# Mutating a minibinder against ribosomal protein uS7

The target was the small ribosomal subunit protein uS7 from *Protochlamydia amoebophila*. Nothing was measured in the lab: structures and outcomes alike were computed.

Target sequence: MSRRHSAEKRPTEPDPLYGSTVLSKFINKVMESGKKSTARRIVYNAIEKFSKRIKAENPLEAFEQALENAKPSLEVKSRRIGGATYQVPIEIPANRRSSMAMRWIIGHSRGKAGRSMEDALASELSDCYNNQGTTIKKKDDTHRMAEANKAYAHYKW

Starting binder: EKLTRDEFLRRAREIIRRIIEEAGGDPSLAYIPRLLPFIIHHLAKRMAKPGEPVHLPPEDVDELIEILRDYRRSPETEELIRLLERAR

This is the structural model for those sequences.
Amino acid sequence: MSRRHSAEKRPTEPDPLYGSTVLSKFINKVMESGKKSTARRIVYNAIEKFSKRIKAENPLEAFEQALENAKPSLEVKSRRIGGATYQVPIEIPANRRSSMAMRWIIGHSRGKAGRSMEDALASELSDCYNNQGTTIKKKDDTHRMAEANKAYAHYKW
Amino acid sequence: EKLTRDEFLRRAREIIRRIIEEAGGDPSLAYIPRLLPFIIHHLAKRMAKPGEPVHLPPEDVDELIEILRDYRRSPETEELIRLLERAR
Repeated sequence: MSRRHSAEKRPTEPDPLYGSTVLSKFINKVMESGKKSTARRIVYNAIEKFSKRIKAENPLEAFEQALENAKPSLEVKSRRIGGATYQVPIEIPANRRSSMAMRWIIGHSRGKAGRSMEDALASELSDCYNNQGTTIKKKDDTHRMAEANKAYAHYKW
Repeated sequence: EKLTRDEFLRRAREIIRRIIEEAGGDPSLAYIPRLLPFIIHHLAKRMAKPGEPVHLPPEDVDELIEILRDYRRSPETEELIRLLERAR
């Protein structure tokens, strides 16, 4: 039995069906209690249902488009300065945009009582692909809050 | 060697103008550095009268530095950070 193991984290391996690192990260975020094979089955079934619903020729490309539509670019960060609170807009780094979109899709899918996770994910992905639904509303609200600070664009000292 | 409020604000205004000019090709991002003049101006006027040395609370300086670092790393943002540190 080897007592050595790497202390360094490895890059995310591509998923075994489509060869996508992005999809592999999504599967990892769906995973509960360390049951990766269950998460993998749920995600693959969801993508197949989603792909058929939107009549996509390439399921992976359709998934990537749905994810891209859900990615926010701006958000606000609350900061307290001099006793006042400011909602400071920040540009979201690209890797964090992907993470945020994935978490929103999964979180909204889990909130749908009475539906299987694969059905809920398929529905959420279909909505994102069509630029509608709860996740897209969350993205738009996040941007709206960040854009509310445009009033400072004309502030003159 | 502490700067008076007026000298601090004069230097901050000049640096921020250059930061805004650097950002001006994308108006959607330009309002981020335009928030800085409002905050810095308001804070300095609260902490010192004209002609007095300006002393900014360390926690407020830290937050302003975080905003600058979240925004962009450039010679201009580093220059403003150094000015803020001087007023700590």

The 88-residue minibinder met the target with three helices. Helix 2 lay across the target's strand residues Ile81, Tyr86, Val88 and Pro89 and its C-terminal stretch from Asn149 onward. Helix 1 touched the target's terminal Trp157, while helix 3 faced its Arg79 and Ile81. This design was the first baseline, the best so far, on which each step was built and judged.

## Step 1: I19A, R34I and D60Q

The binder's Ile19, in helix 1, had no steady target contact. Its Arg34 (helix 2) and Asp60 (helix 3) hydrogen-bonded to the backbone of target Ala153 and Gly82, respectively. With these mutations, the binder was predicted to bind far less avidly, and the baseline stayed. No reliable pose emerged, so lost hydrogen bonds could not be distinguished from possible damage to the fold.

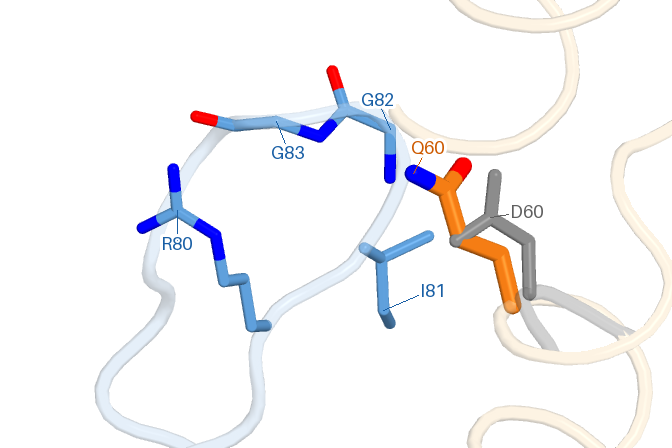
D60Q overlaid on the baseline pose near target Ile81 and Gly82, with the old side chain gray, the new one orange and target residues blue. Each close-up shows one of several predicted models, with close polar atoms joined by dashes; the discussion ignores those that don't recur across predictions.

## Step 2: L9I, R13K and D70N

The binder's Leu9 and Arg13, in helix 1, rested against target Trp157, and its Asp70, in helix 3, formed a salt bridge with target Arg79. Taken together, the mutations appeared to disfavor predicted binding and were dropped. Both helix 1 replacements still reached Trp157, but neutral Asn70 only grazed Arg79, making the lost charge pair a plausible, unproven cause.

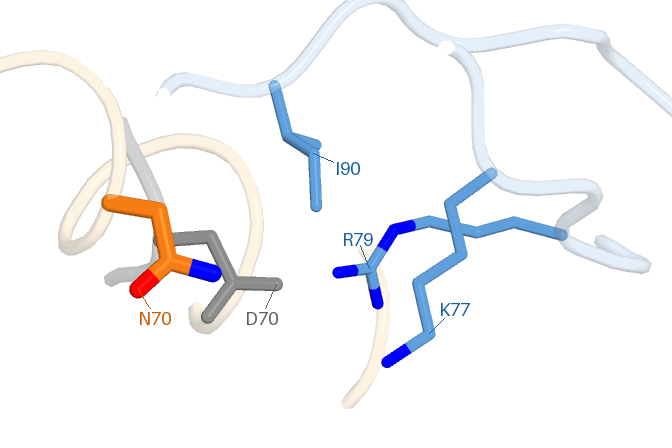
D70N with target Lys77, Arg79 and Ile90.

## Step 3: L29M, R46M and I67L

In helix 2, the binder's Leu29 touched target Glu91 and its Arg46 hydrogen-bonded to the target's Gly82 backbone. Its Ile67, in helix 3, lay against target Arg79 and Val88. Basically, the trio pushed predicted binding downward and was discarded. Leu67 kept its partners, while both methionines nearly lost theirs. Methionine cannot replace arginine's hydrogen bond, which may have contributed.

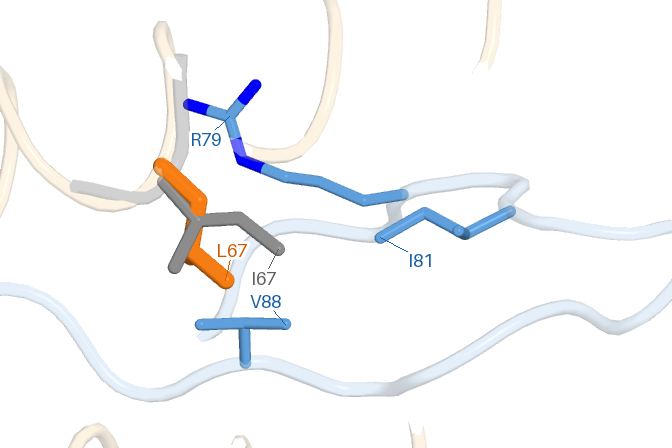
I67L with target Arg79, Ile81 and Val88.

## Step 4: F38L

The binder's Phe38, in helix 2, nestled among target Tyr86, Tyr152 and Tyr155. The model suggested that F38L lowered affinity, so phenylalanine stayed. Leucine reached only Tyr155, probably being too small to span this aromatic cluster.

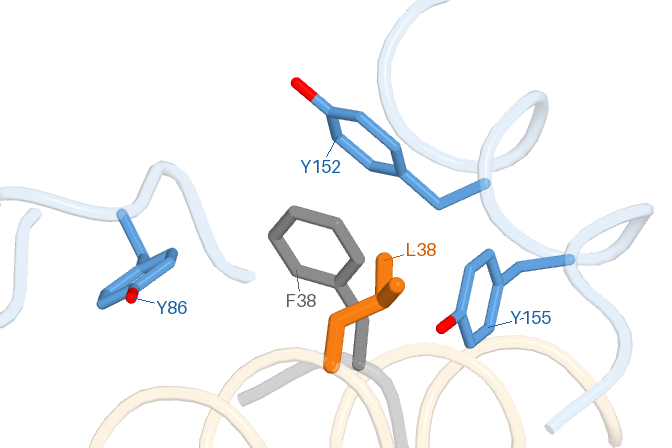
F38L with target Tyr86, Tyr152 and Tyr155.

## Step 5: I39L

Next door, the binder's Ile39 contacted target Ile81 and Tyr86. Given I39L, the binder was expected to bind about as strongly, and the baseline stood. Leucine kept both partners, suggesting that this hydrophobic patch tolerated either branching pattern.

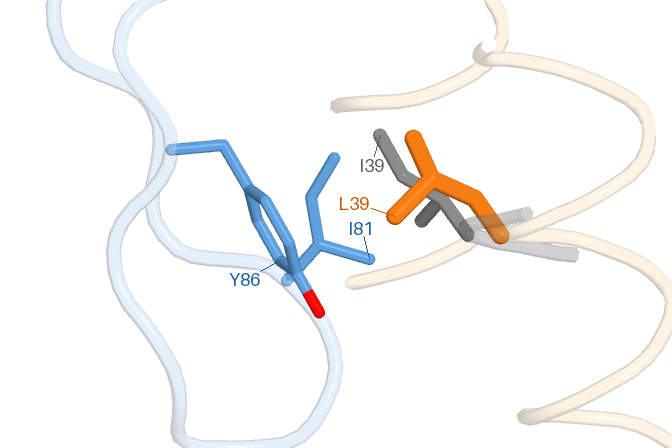
I39L with target Ile81 and Tyr86.

## Step 6: L43F

The binder's Leu43, in helix 2, only brushed target Ile81 and Gly82. With L43F, the modelled binder bound much less avidly, and the mutation was set aside. There was no dependable pose to inspect. The ring may have crowded the target's loop or the binder's own helices.

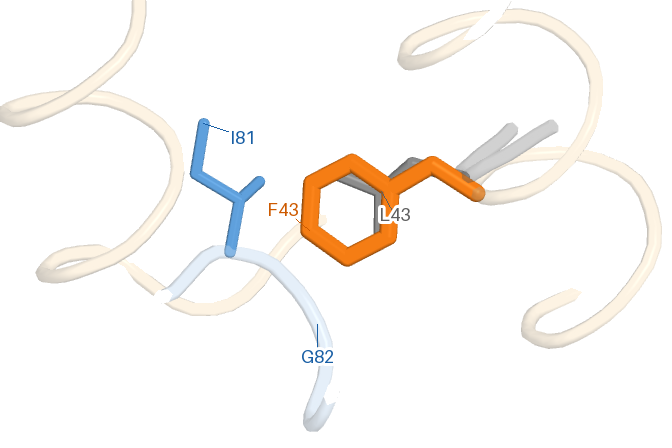
L43F with target Ile81 and Gly82.

## Step 7: L35Y

The binder's Leu35, in helix 2, sat against target Val88 and Tyr152. On its own, L35Y appeared to disfavor binding in the model, so leucine remained. Yet tyrosine kept those partners, added target Tyr86, Pro89 and Asn149, and hydrogen-bonded to the target's Gln87 backbone. The contacts did not explain the decline, though the larger ring may have been a strained fit.

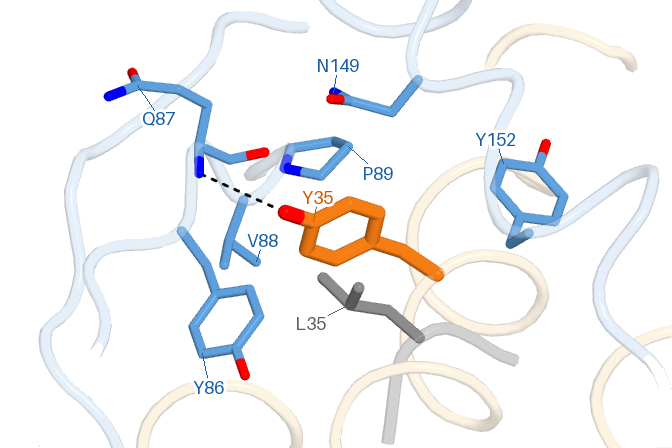
L35Y with target Tyr86, Gln87, Val88, Pro89, Asn149 and Tyr152.

## Step 8: Y31V

The binder's Tyr31, in helix 2, touched target Pro89, Asn149 and Lys150. Y31V left predicted binding essentially unmoved and was not adopted. Valine retained only Pro89, so the ring's other contacts apparently brought little net benefit.

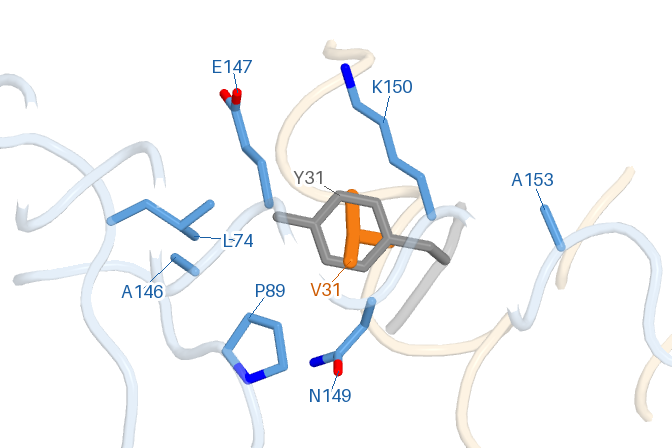
Y31V with target Pro89, Asn149 and Lys150.

## Step 9: R34Y

The binder's Arg34 lay against target Ala153 and hydrogen-bonded to its backbone. The model suggested that R34Y raised affinity, and this became the baseline. Tyrosine gave up the hydrogen bond but covered both Ala153 and target Tyr152. A broad ring probably suited this helical surface better than a flexible, charged chain.

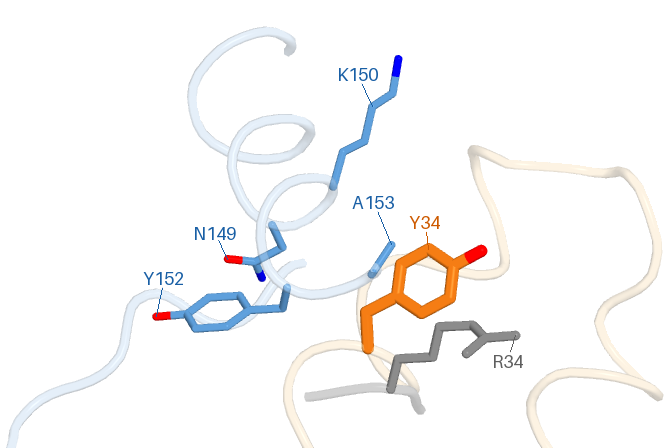
R34Y with target Tyr152 and Ala153.

## Step 10: E63W

The binder's Glu63, in helix 3, formed a salt bridge with target Arg79 and touched target Ile81. Carrying E63W, the binder was expected to bind far less strongly, so glutamate stayed. The model found no convincing pose. Tryptophan removed the charge and added bulk, and either could have hurt.

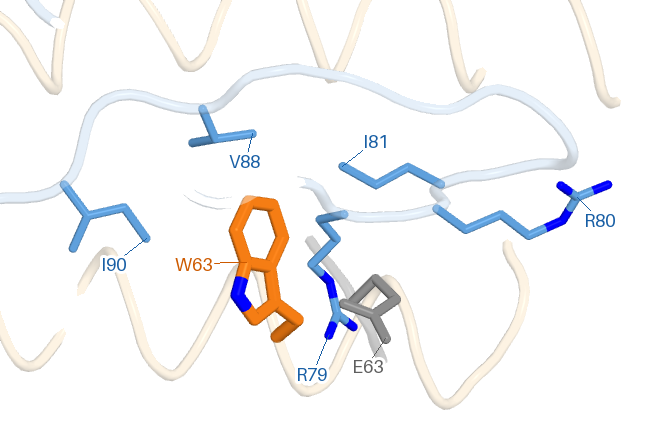
E63W with target Arg79, Ile81 and Val88.

## Step 11: L35A, R46H and E63D

In this baseline, the binder's Leu35 contacted target Tyr86, Val88 and Tyr152, its Arg46 skimmed target Gly82, and its Glu63 paired with target Arg79. With all three mutated, predicted binding was far less avid, and none was kept. The pose was too uncertain to assign blame, although alanine could have left a cavity and aspartate shortened the acid's reach.

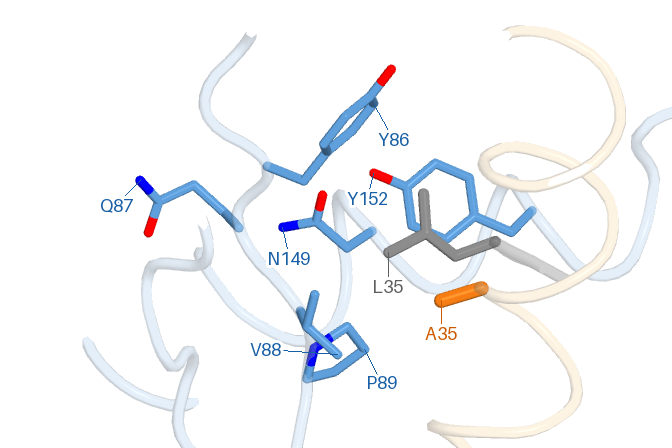
L35A with target Tyr86, Val88 and Tyr152.

## Step 12: H41L, L64D and E66L

The binder's His41, in helix 2, hydrogen-bonded to target Tyr155 and touched target Trp157. In helix 3, its Leu64 met target Ile81 and its Glu66 formed a salt bridge with target Arg79. Together, the mutations sharply disfavored computed binding and were abandoned. No trustworthy pose remained. Removing polar partners and placing a charge beside Ile81 were both plausible costs.

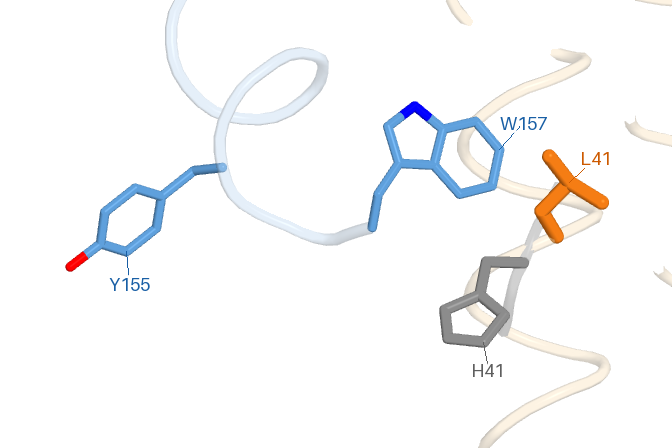
H41L with target Tyr155 and Trp157.

## Step 13: I32V, P37M and D70E

In helix 2, the binder's Ile32 touched target Pro89 and its Pro37 touched target Trp157. Its Asp70 paired with target Arg79 and contacted target Ile90. This set pushed predicted binding upward and joined R34Y in the baseline. Val32 and Met37 kept the same partners, while the longer Glu70 bridged to target Lys77 as well as Arg79. That reach may have helped, as might removing a helical proline, but no mutation was tested alone.

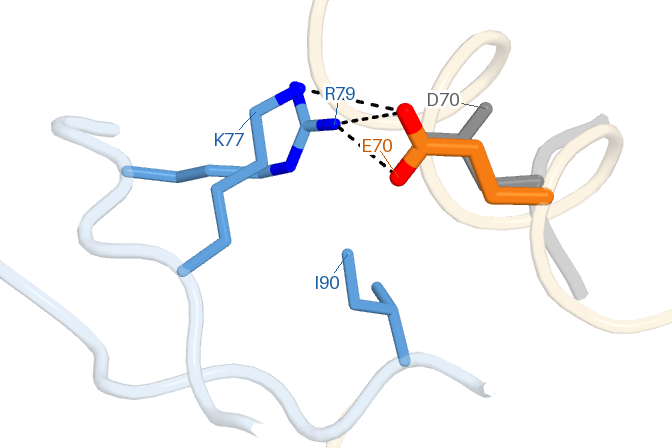
D70E with target Lys77, Arg79 and Ile90.

## Step 14: E63W on the updated baseline

The binder's Glu63 still paired with target Arg79 and touched target Ile81. The model suggested that E63W lowered affinity, less drastically than before, and the baseline held. The pose shifted, with tryptophan lying across target Ser78, Arg79, Ile81 and Val88. Wider packing apparently could not replace the salt bridge, consistent with step 10.

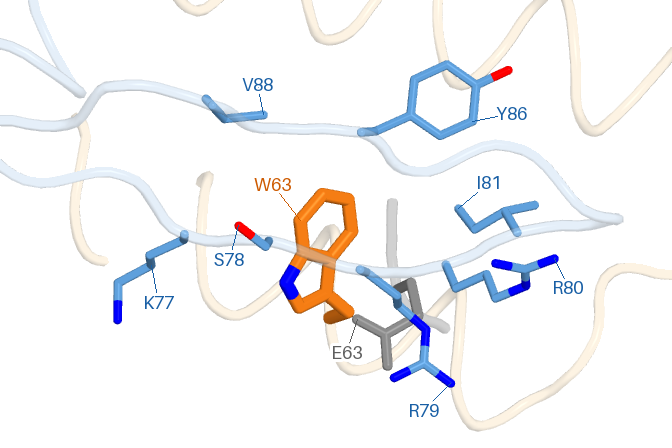
E63W with target Ser78, Arg79, Ile81 and Val88.

## Step 15: Y31M

The binder's Tyr31 now contacted target Asn149, Lys150 and Ala153. Given Y31M, the binder was expected to bind more strongly, and the mutation was kept. Methionine left Ala153, retained the other partners and gained target Pro89 and Glu147, although the binder's Leu29 lost its strand contacts. Methionine perhaps combined reach that valine lacked with flexibility that tyrosine lacked.

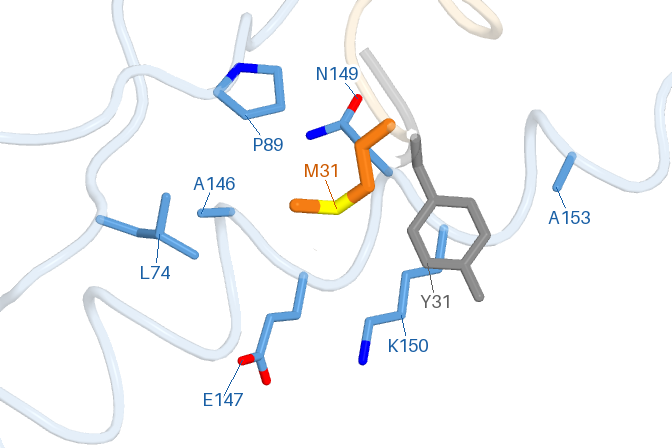
Y31M with target Pro89, Glu147, Asn149, Lys150 and Ala153.

## The resulting design and the target's preferences

The best design combined Y31M, I32V, R34Y, P37M and D70E. Its interface was confidently modelled, and its predicted binding was far better than the starting design's.

Final binder: EKLTRDEFLRRAREIIRRIIEEAGGDPSLAMVPYLLMFIIHHLAKRMAKPGEPVHLPPEDVDELIEILREYRRSPETEELIRLLERAR

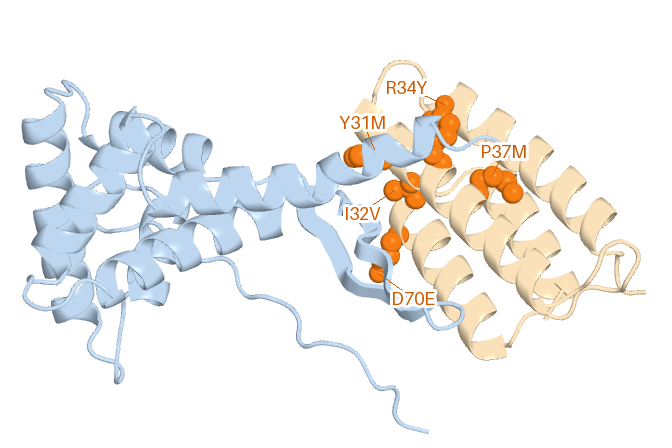
The final complex, with the target pale blue, the binder pale orange and side chains differing from the start as orange spheres.

The predictions favored a largely hydrophobic helix 2: flexible methionine at binder position 31, tyrosine at 34 over target Tyr152 and Ala153, leucine at 35 against target Val88, phenylalanine at 38 among the target's tyrosines, and isoleucine or leucine at 39 beside target Ile81. On helix 3, they favored acids facing the target's Arg79 and Lys77: glutamate at 63 and, less certainly, at 70. Val32, Met37 and the binder's hydrogen bonds from Arg46 and Asp60 to target Gly82 belonged to the best design, but their individual worth remained untested.

The predictions argued against shrinking binder position 38 to leucine and against the bulky aromatics tried at 35, 43 and 63, even where these touched more of the target.